The starting design is a 74-residue minibinder with three helices, and its target is shikimate kinase from Anaerotruncus colihominis. At the outset, the prediction cannot place it on the enzyme with any confidence. All structures and outcomes here come from computation, and none has been measured in a laboratory.

Target sequence: MNNILLCGFMGCGKTTVGKRLAALTGREYIDLDHEIELEAGMTIPELFERFGEQEFRDREHAAVAALARRIGCIVSTGGGAMTFPRNVSAVSPDDRIVFLDTPFEVCYERIRDSDRPIVRRSTPNELRRLFETRRAAYQTAASVILPGDDTPDNLAHFFETYLF

Starting design: RRRTMTEDEFDFYVRAFDRLEESMERGEDDEDYVLDMLMMLDDRLYDYEEDEYGQELLERFAEVFRRFFDYFLQ

Each candidate makes one replacement in the best design so far and is compared with it.

## Candidate 1: Arg26Ala

Arg26Ala, in the binder's first helix, ranks about the same as the start. It trades a long, positively charged side chain for a methyl group, but neither version has a reliable placement, so there are no contacts to compare. Arg26 stays.

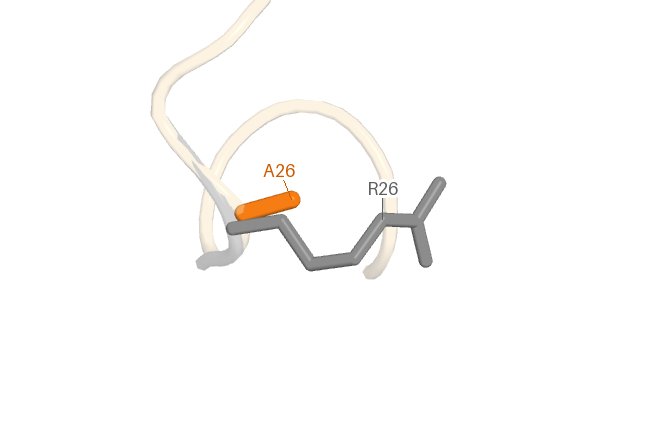
Arg26Ala in close-up, with the old side chain gray and the new one orange; target residues, blue in the close-ups, are too distant to appear here. In every panel, a dashed line is a polar contact in that particular model; only those that persist from model to model count as bonds in the text.

## Candidate 2: Phe65Leu

Phe65Leu, in the third helix, ranks better. The binder now settles into a defined position, with Leu65 against the target's Ile118 and Arg121. Leucine is hydrophobic but smaller than phenylalanine, and it may fit more easily beside the isoleucine and the arginine's hydrocarbon stem. This becomes the best design so far.

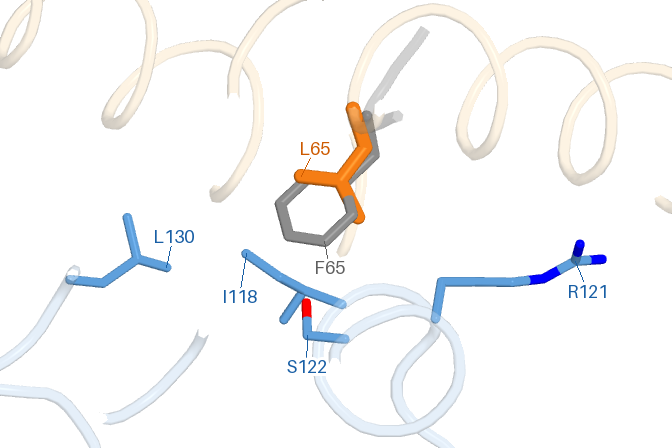
Phe65Leu beside the target's Ile118, Arg121, Ser122 and Leu130.

## Candidate 3: Leu65His

Leu65His ranks far worse. Where leucine rested on the target's Ile118 and Arg121, histidine brings a polar ring, and the binder's placement becomes uncertain again. Both rings tried here share that problem, which suggests the spot prefers a branched, nonpolar side chain. Leu65 is kept.

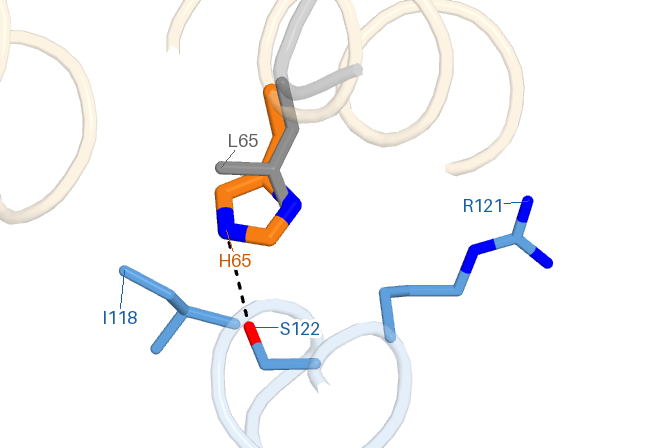
Leu65His with the target's Ile118, Arg121 and Ser122.

## Candidate 4: Ala16Trp

In the first helix, Ala16Trp leaves the ranking about level. Alanine only grazes the target's Phe48 and Glu49, while tryptophan lies against Phe48. Elsewhere, the binder's Tyr33 gains a hydrogen bond to the target's Glu53, and the binder's Asp32 loses its salt bridge to Arg134. Gains and losses may cancel, and Ala16 remains.

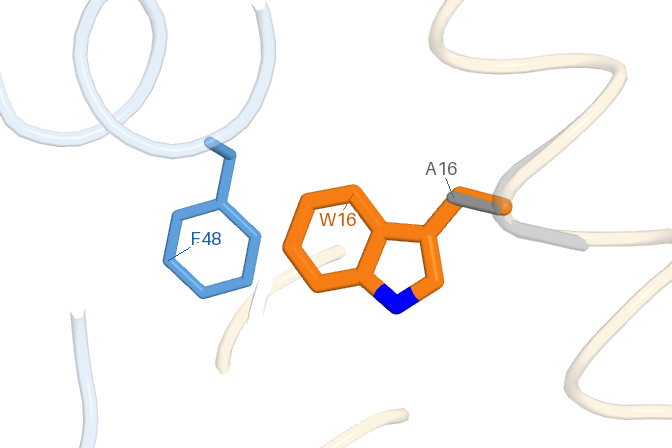
Ala16Trp near the target's Phe48, with the old binder laid onto the new pose.

## Candidate 5: Arg44His

Arg44His, in the second helix, ranks much the same. Arginine forms a salt bridge with the target's Glu37 and touches Pro45. Histidine hydrogen-bonds to that glutamate and touches both Thr43 and Pro45, so it appears to do a similar job. The design keeps Arg44.

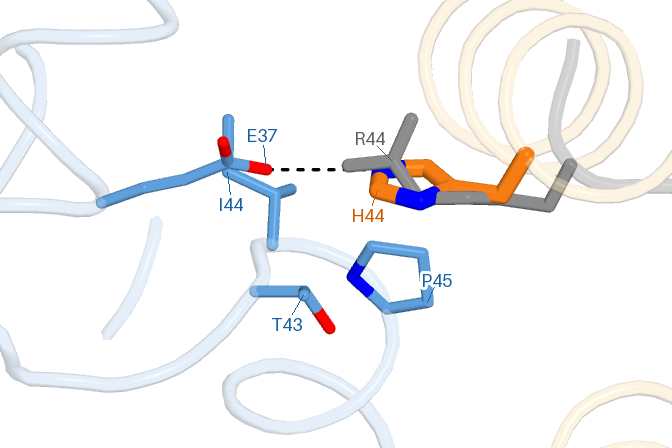
Arg44His among the target's Glu37, Thr43, Ile44 and Pro45.

## Candidate 6: Phe61Asp

With Phe61Asp, in the third helix, the design ranks worse. The phenylalanine ring covers the target's Pro117 and Ile118, and with aspartate there the binder has no dependable placement. A short, charged side chain is probably a poor substitute on this nonpolar surface. Phe61 stays.

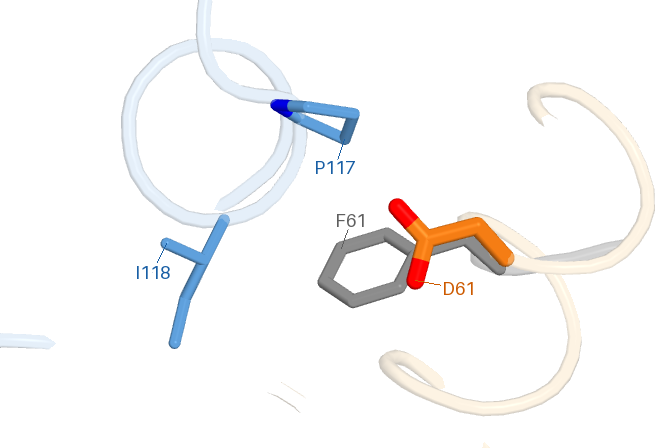
Phe61Asp next to the target's Pro117 and Ile118.

## Candidate 7: Arg66Gln

Arg66Gln makes little difference to the ranking. This third-helix arginine has no consistent partner on the target at this stage, and glutamine merely brushes the target's Glu126. Little seems to be gained or lost, and the replacement is dropped.

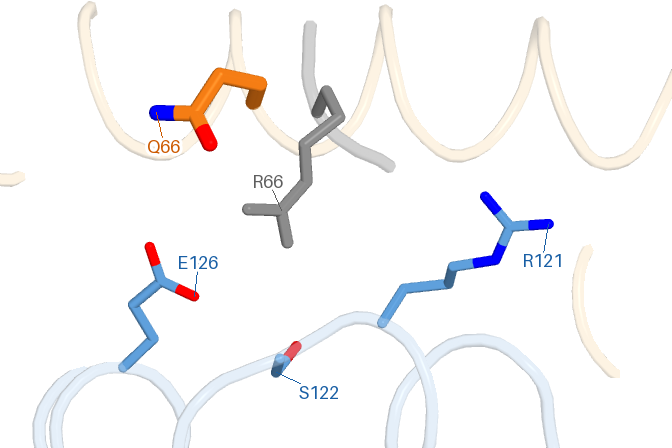
Arg66Gln near the target's Arg121, Ser122 and Glu126.

## Candidate 8: Tyr33Val

Tyr33Val, in the second helix, ranks about the same. Tyrosine spans the target's Phe48, Glu53, Phe56, Arg57 and Phe84, whereas the much smaller valine reaches only Glu53 and Phe84. The contacts do not explain why this loss costs so little, a reminder that a well-connected residue need not be essential. Tyr33 is retained.

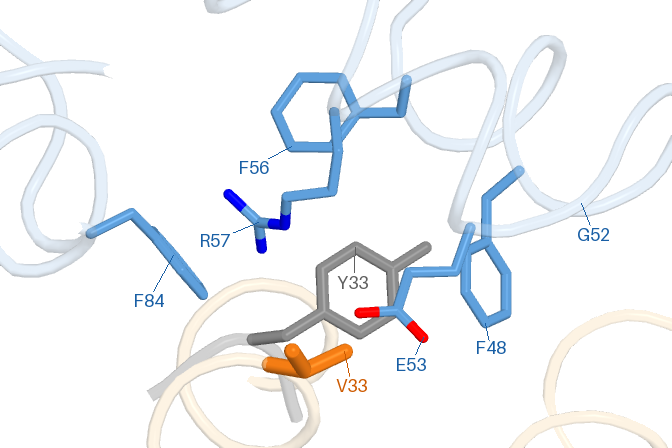
Tyr33Val with the target's Phe48, Gly52, Glu53, Phe56, Arg57 and Phe84.

## Candidate 9: Ser23Lys

The ranking holds roughly steady with Ser23Lys, in the first helix. Serine makes no lasting contact, while lysine stretches to the target's Glu53 and forms a salt bridge. Such pairs often add little when water competes for both charges, which may be the case here. Ser23 stays.

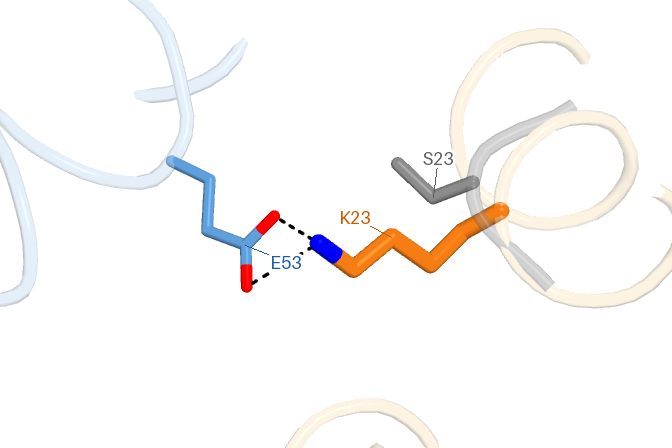
Ser23Lys and the target's Glu53.

## Candidate 10: Phe61Met

Phe61Met ranks worse. The ring that lay over the target's Pro117 and Ile118 gives way to a flexible chain, and the prediction no longer places the binder reliably. Since methionine is also hydrophobic, shape seems to matter here as well as greasiness. Phe61 is kept.

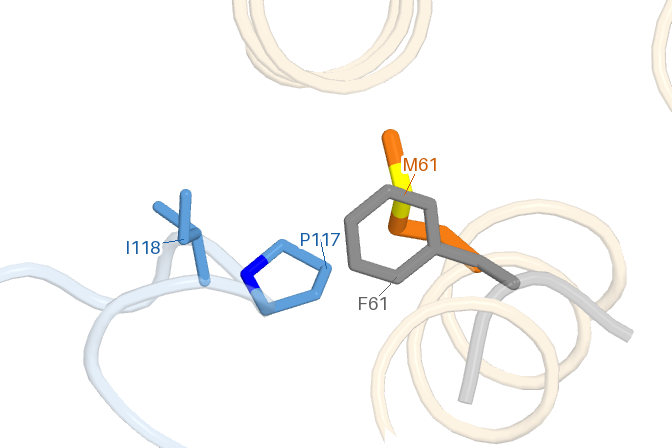
Phe61Met beside the target's Pro117 and Ile118.

## Candidate 11: Met40Tyr

Met40Tyr, in the second helix, ranks better. Methionine touches only the target's Ile44. Tyrosine keeps that contact, extends to Pro45, Phe56 and Asp33, and hydrogen-bonds to the aspartate. A ring with a polar tip plausibly suits this hydrophobic patch with an acid beside it.

The binder's Asp32 also shifts from the target's Thr83 to Phe84, and the binder's Asp30 comes close to the similarly charged Glu53. Tyr40 is carried forward.

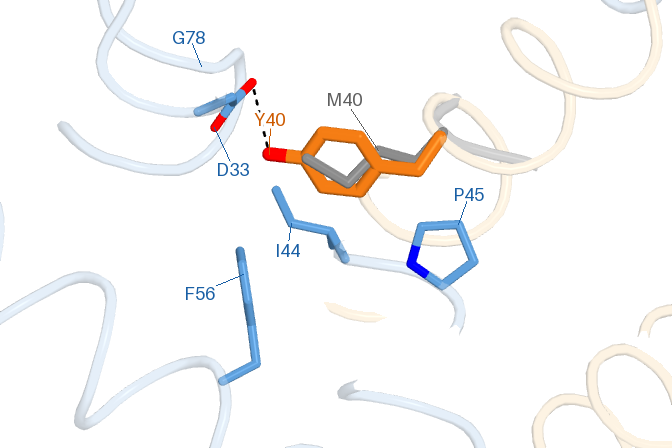
Met40Tyr among the target's Asp33, Ile44, Pro45, Phe56 and Gly78.

## Candidate 12: Asp42Ser

Asp42Ser, also in the second helix, ranks better. Aspartate lies against the target's Arg116, Pro117 and Ile118, with a salt bridge to the arginine and a hydrogen bond to the Ile118 backbone. Serine touches only Pro117.

Losing those bonds would not by itself explain an improvement. Perhaps a charge is costly to bury here, or the smaller residue lets the binder sit more comfortably. Among other shifts, the binder's Asp30 moves away from the target's Glu53, easing a possible repulsion, and the binder's Asp32 regains Thr83, though its Tyr33 loses Phe48. Ser42 joins the best design so far.

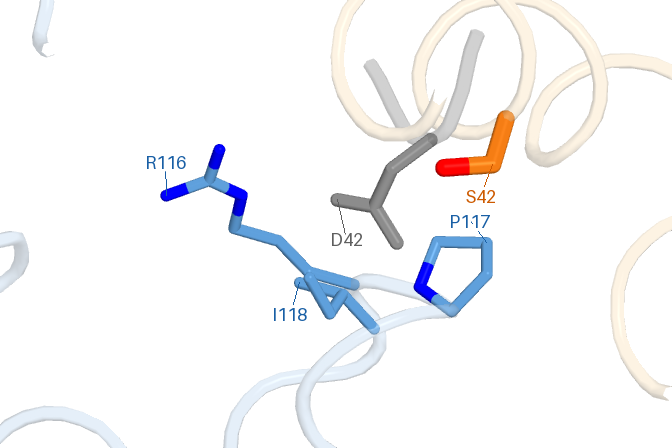
Asp42Ser with the target's Arg116, Pro117 and Ile118.

## Candidate 13: Ala16Phe

Ala16Phe ranks far worse. Alanine now sits against the target's Glu49, while phenylalanine meets Pro45 and Phe48 instead. The binder's Arg19 and Ser42 gain contacts, but its Leu41, Tyr46 and Leu73 lose their links to the target's Pro45, Asp115 and Arg129, respectively.

The ring may shift the whole binder. Bulk alone cannot be the reason, however, because the larger tryptophan was tolerated in an earlier design. Ala16 stays.

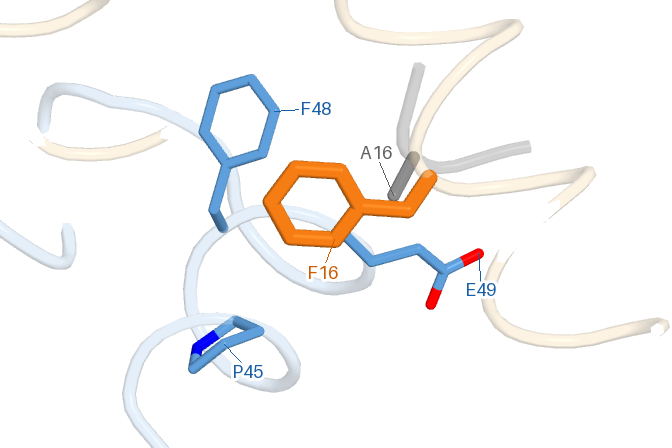
Ala16Phe near the target's Pro45, Phe48 and Glu49.

## Candidate 14: Phe69Tyr

With Phe69Tyr, in the third helix, the design ranks better. Both rings contact the target's Ser122, Glu126 and Leu130, but tyrosine adds a hydrogen bond to Ser122. The binder's Tyr33 also recovers its contact with the target's Phe48. The likely benefit is a hydroxyl that finds a partner without disturbing the ring's packing. Tyr69 is adopted.

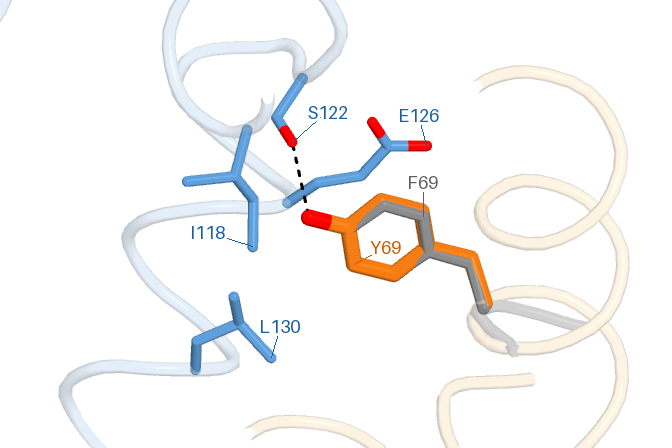
Phe69Tyr beside the target's Ile118, Ser122, Glu126 and Leu130.

## Candidate 15: Phe61Tyr

Phe61Tyr ranks worse. Either ring touches the target's Pro117, Ile118 and Arg121, but the added hydroxyl makes no hydrogen bond to the target and may be an awkward fit. Farther off, the binder's Met39 gains the target's Met10, while its Arg19 and Arg44 lose Phe48 and Pro45. Phe61 remains.

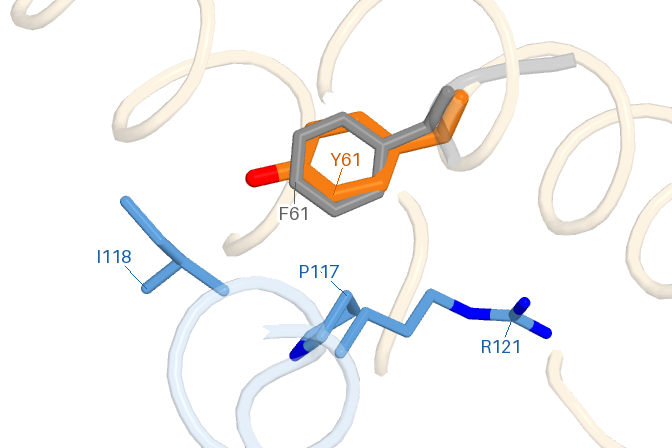
Phe61Tyr with the target's Pro117, Ile118 and Arg121.

## Candidate 16: Phe12Tyr

Phe12Tyr, in the first helix, ranks far worse. Tyrosine keeps phenylalanine's contacts with the target's Pro45, Glu46 and Glu49, and adds hydrogen bonds to the backbone of Pro45 and Glu46.

These local contacts do not account for the drop. Making room for the hydroxyl may displace other residues: the binder's Asp30 leaves the target's Phe84 and approaches the negative Glu53, and the binder's Asp32 loses contact with Thr83, although Met39 and Tyr40 gain contacts. Phe12 is kept.

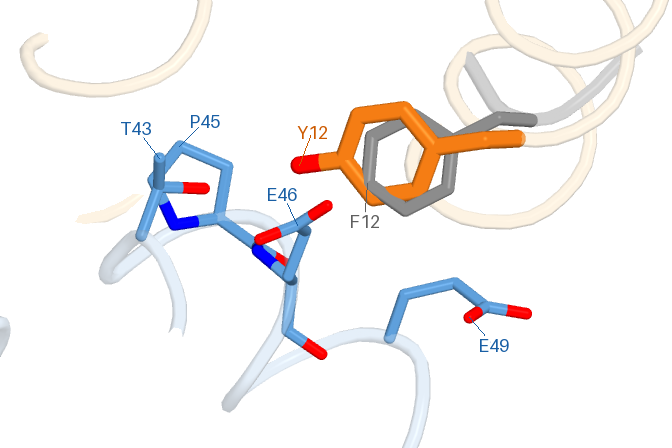
Phe12Tyr among the target's Thr43, Pro45, Glu46 and Glu49.

## Candidate 17: Tyr46Glu

Tyr46Glu, in the second helix, ranks far worse. Tyrosine rests against the target's Asp115 and hydrogen-bonds to it. With glutamate, the binder takes a different pose, in which the new residue touches the target's Gly13 and Thr15 and hydrogen-bonds to Thr16. An acid facing Asp115 would be repelled, which may help explain the move. Tyr46 stays.

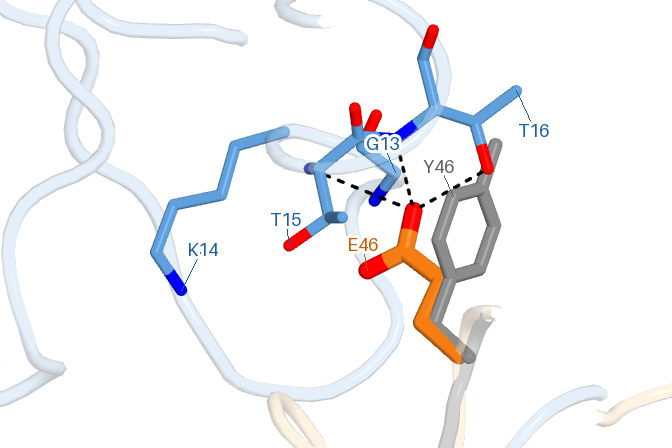
Tyr46Glu by the target's Gly13, Lys14, Thr15 and Thr16, with the old binder laid onto the new pose.

## Candidate 18: Phe61Leu

Phe61Leu ranks far worse. Phenylalanine reaches the target's Pro117, Ile118 and Arg121, but leucine retains only Pro117. The binder's Ser42 also loses that proline, and new contacts from the binder's Arg19, Met37 and Tyr40 do not compensate. Together with aspartate, methionine and tyrosine, this suggests a site suited to a flat ring with no polar tip. Phe61 stays.

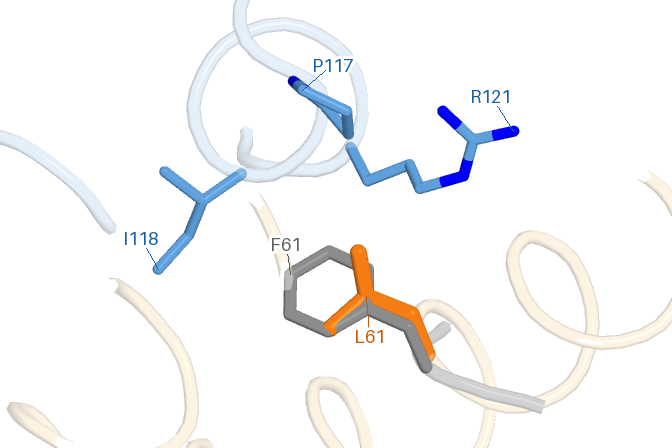
Phe61Leu next to the target's Pro117, Ile118 and Arg121.

## The final design

The best design overall is candidate 14, which carries Phe65Leu, Met40Tyr, Asp42Ser and Phe69Tyr. It ranks far better than the start, and its predicted interface is confident.

Final design: RRRTMTEDEFDFYVRAFDRLEESMERGEDDEDYVLDMLMYLSDRLYDYEEDEYGQELLERFAEVLRRFYDYFLQ

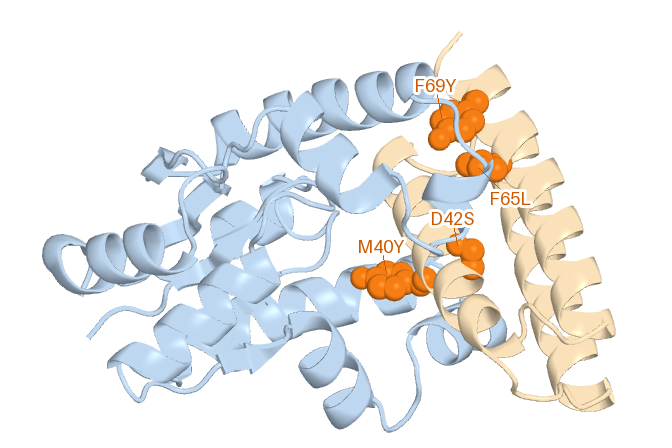
The whole final complex, with the target pale blue, the binder pale orange and the side chains that differ from the start as orange spheres.

## What this target wants from a binder

The predictions favor closely fitted nonpolar side chains over the target's Pro117, Ile118 and Arg121: a plain aromatic ring at binder position 61 and leucine at 65. Neither residue works as well in the other's place. Nearby, small, neutral serine is preferred to aspartate at binder position 42.

They favor tyrosine where the ring can pack and the hydroxyl meets a polar side chain. Binder position 40 pairs with the target's Asp33 while covering Ile44 and Phe56, position 69 pairs with Ser122 beside Leu130, and position 46 pairs with Asp115. On the first helix, phenylalanine at 12 and alanine at 16 suit the target surface from Pro45 to Glu49.

The modelled interface also includes salt bridges from the binder's Asp32 and Asp36 to the target's Arg134, and from its Asp43 to Arg116, though no candidate tests these directly. Binder positions 23, 26, 33, 44 and 66 are indifferent to the replacement tried at each.

The predictions argue against histidine or phenylalanine at binder position 65, aspartate, methionine, leucine or tyrosine at 61, glutamate at 46, tyrosine at 12 and phenylalanine at 16. An added hydrogen bond or salt bridge is not enough on its own, and seems to help only when the rest of the interface still fits.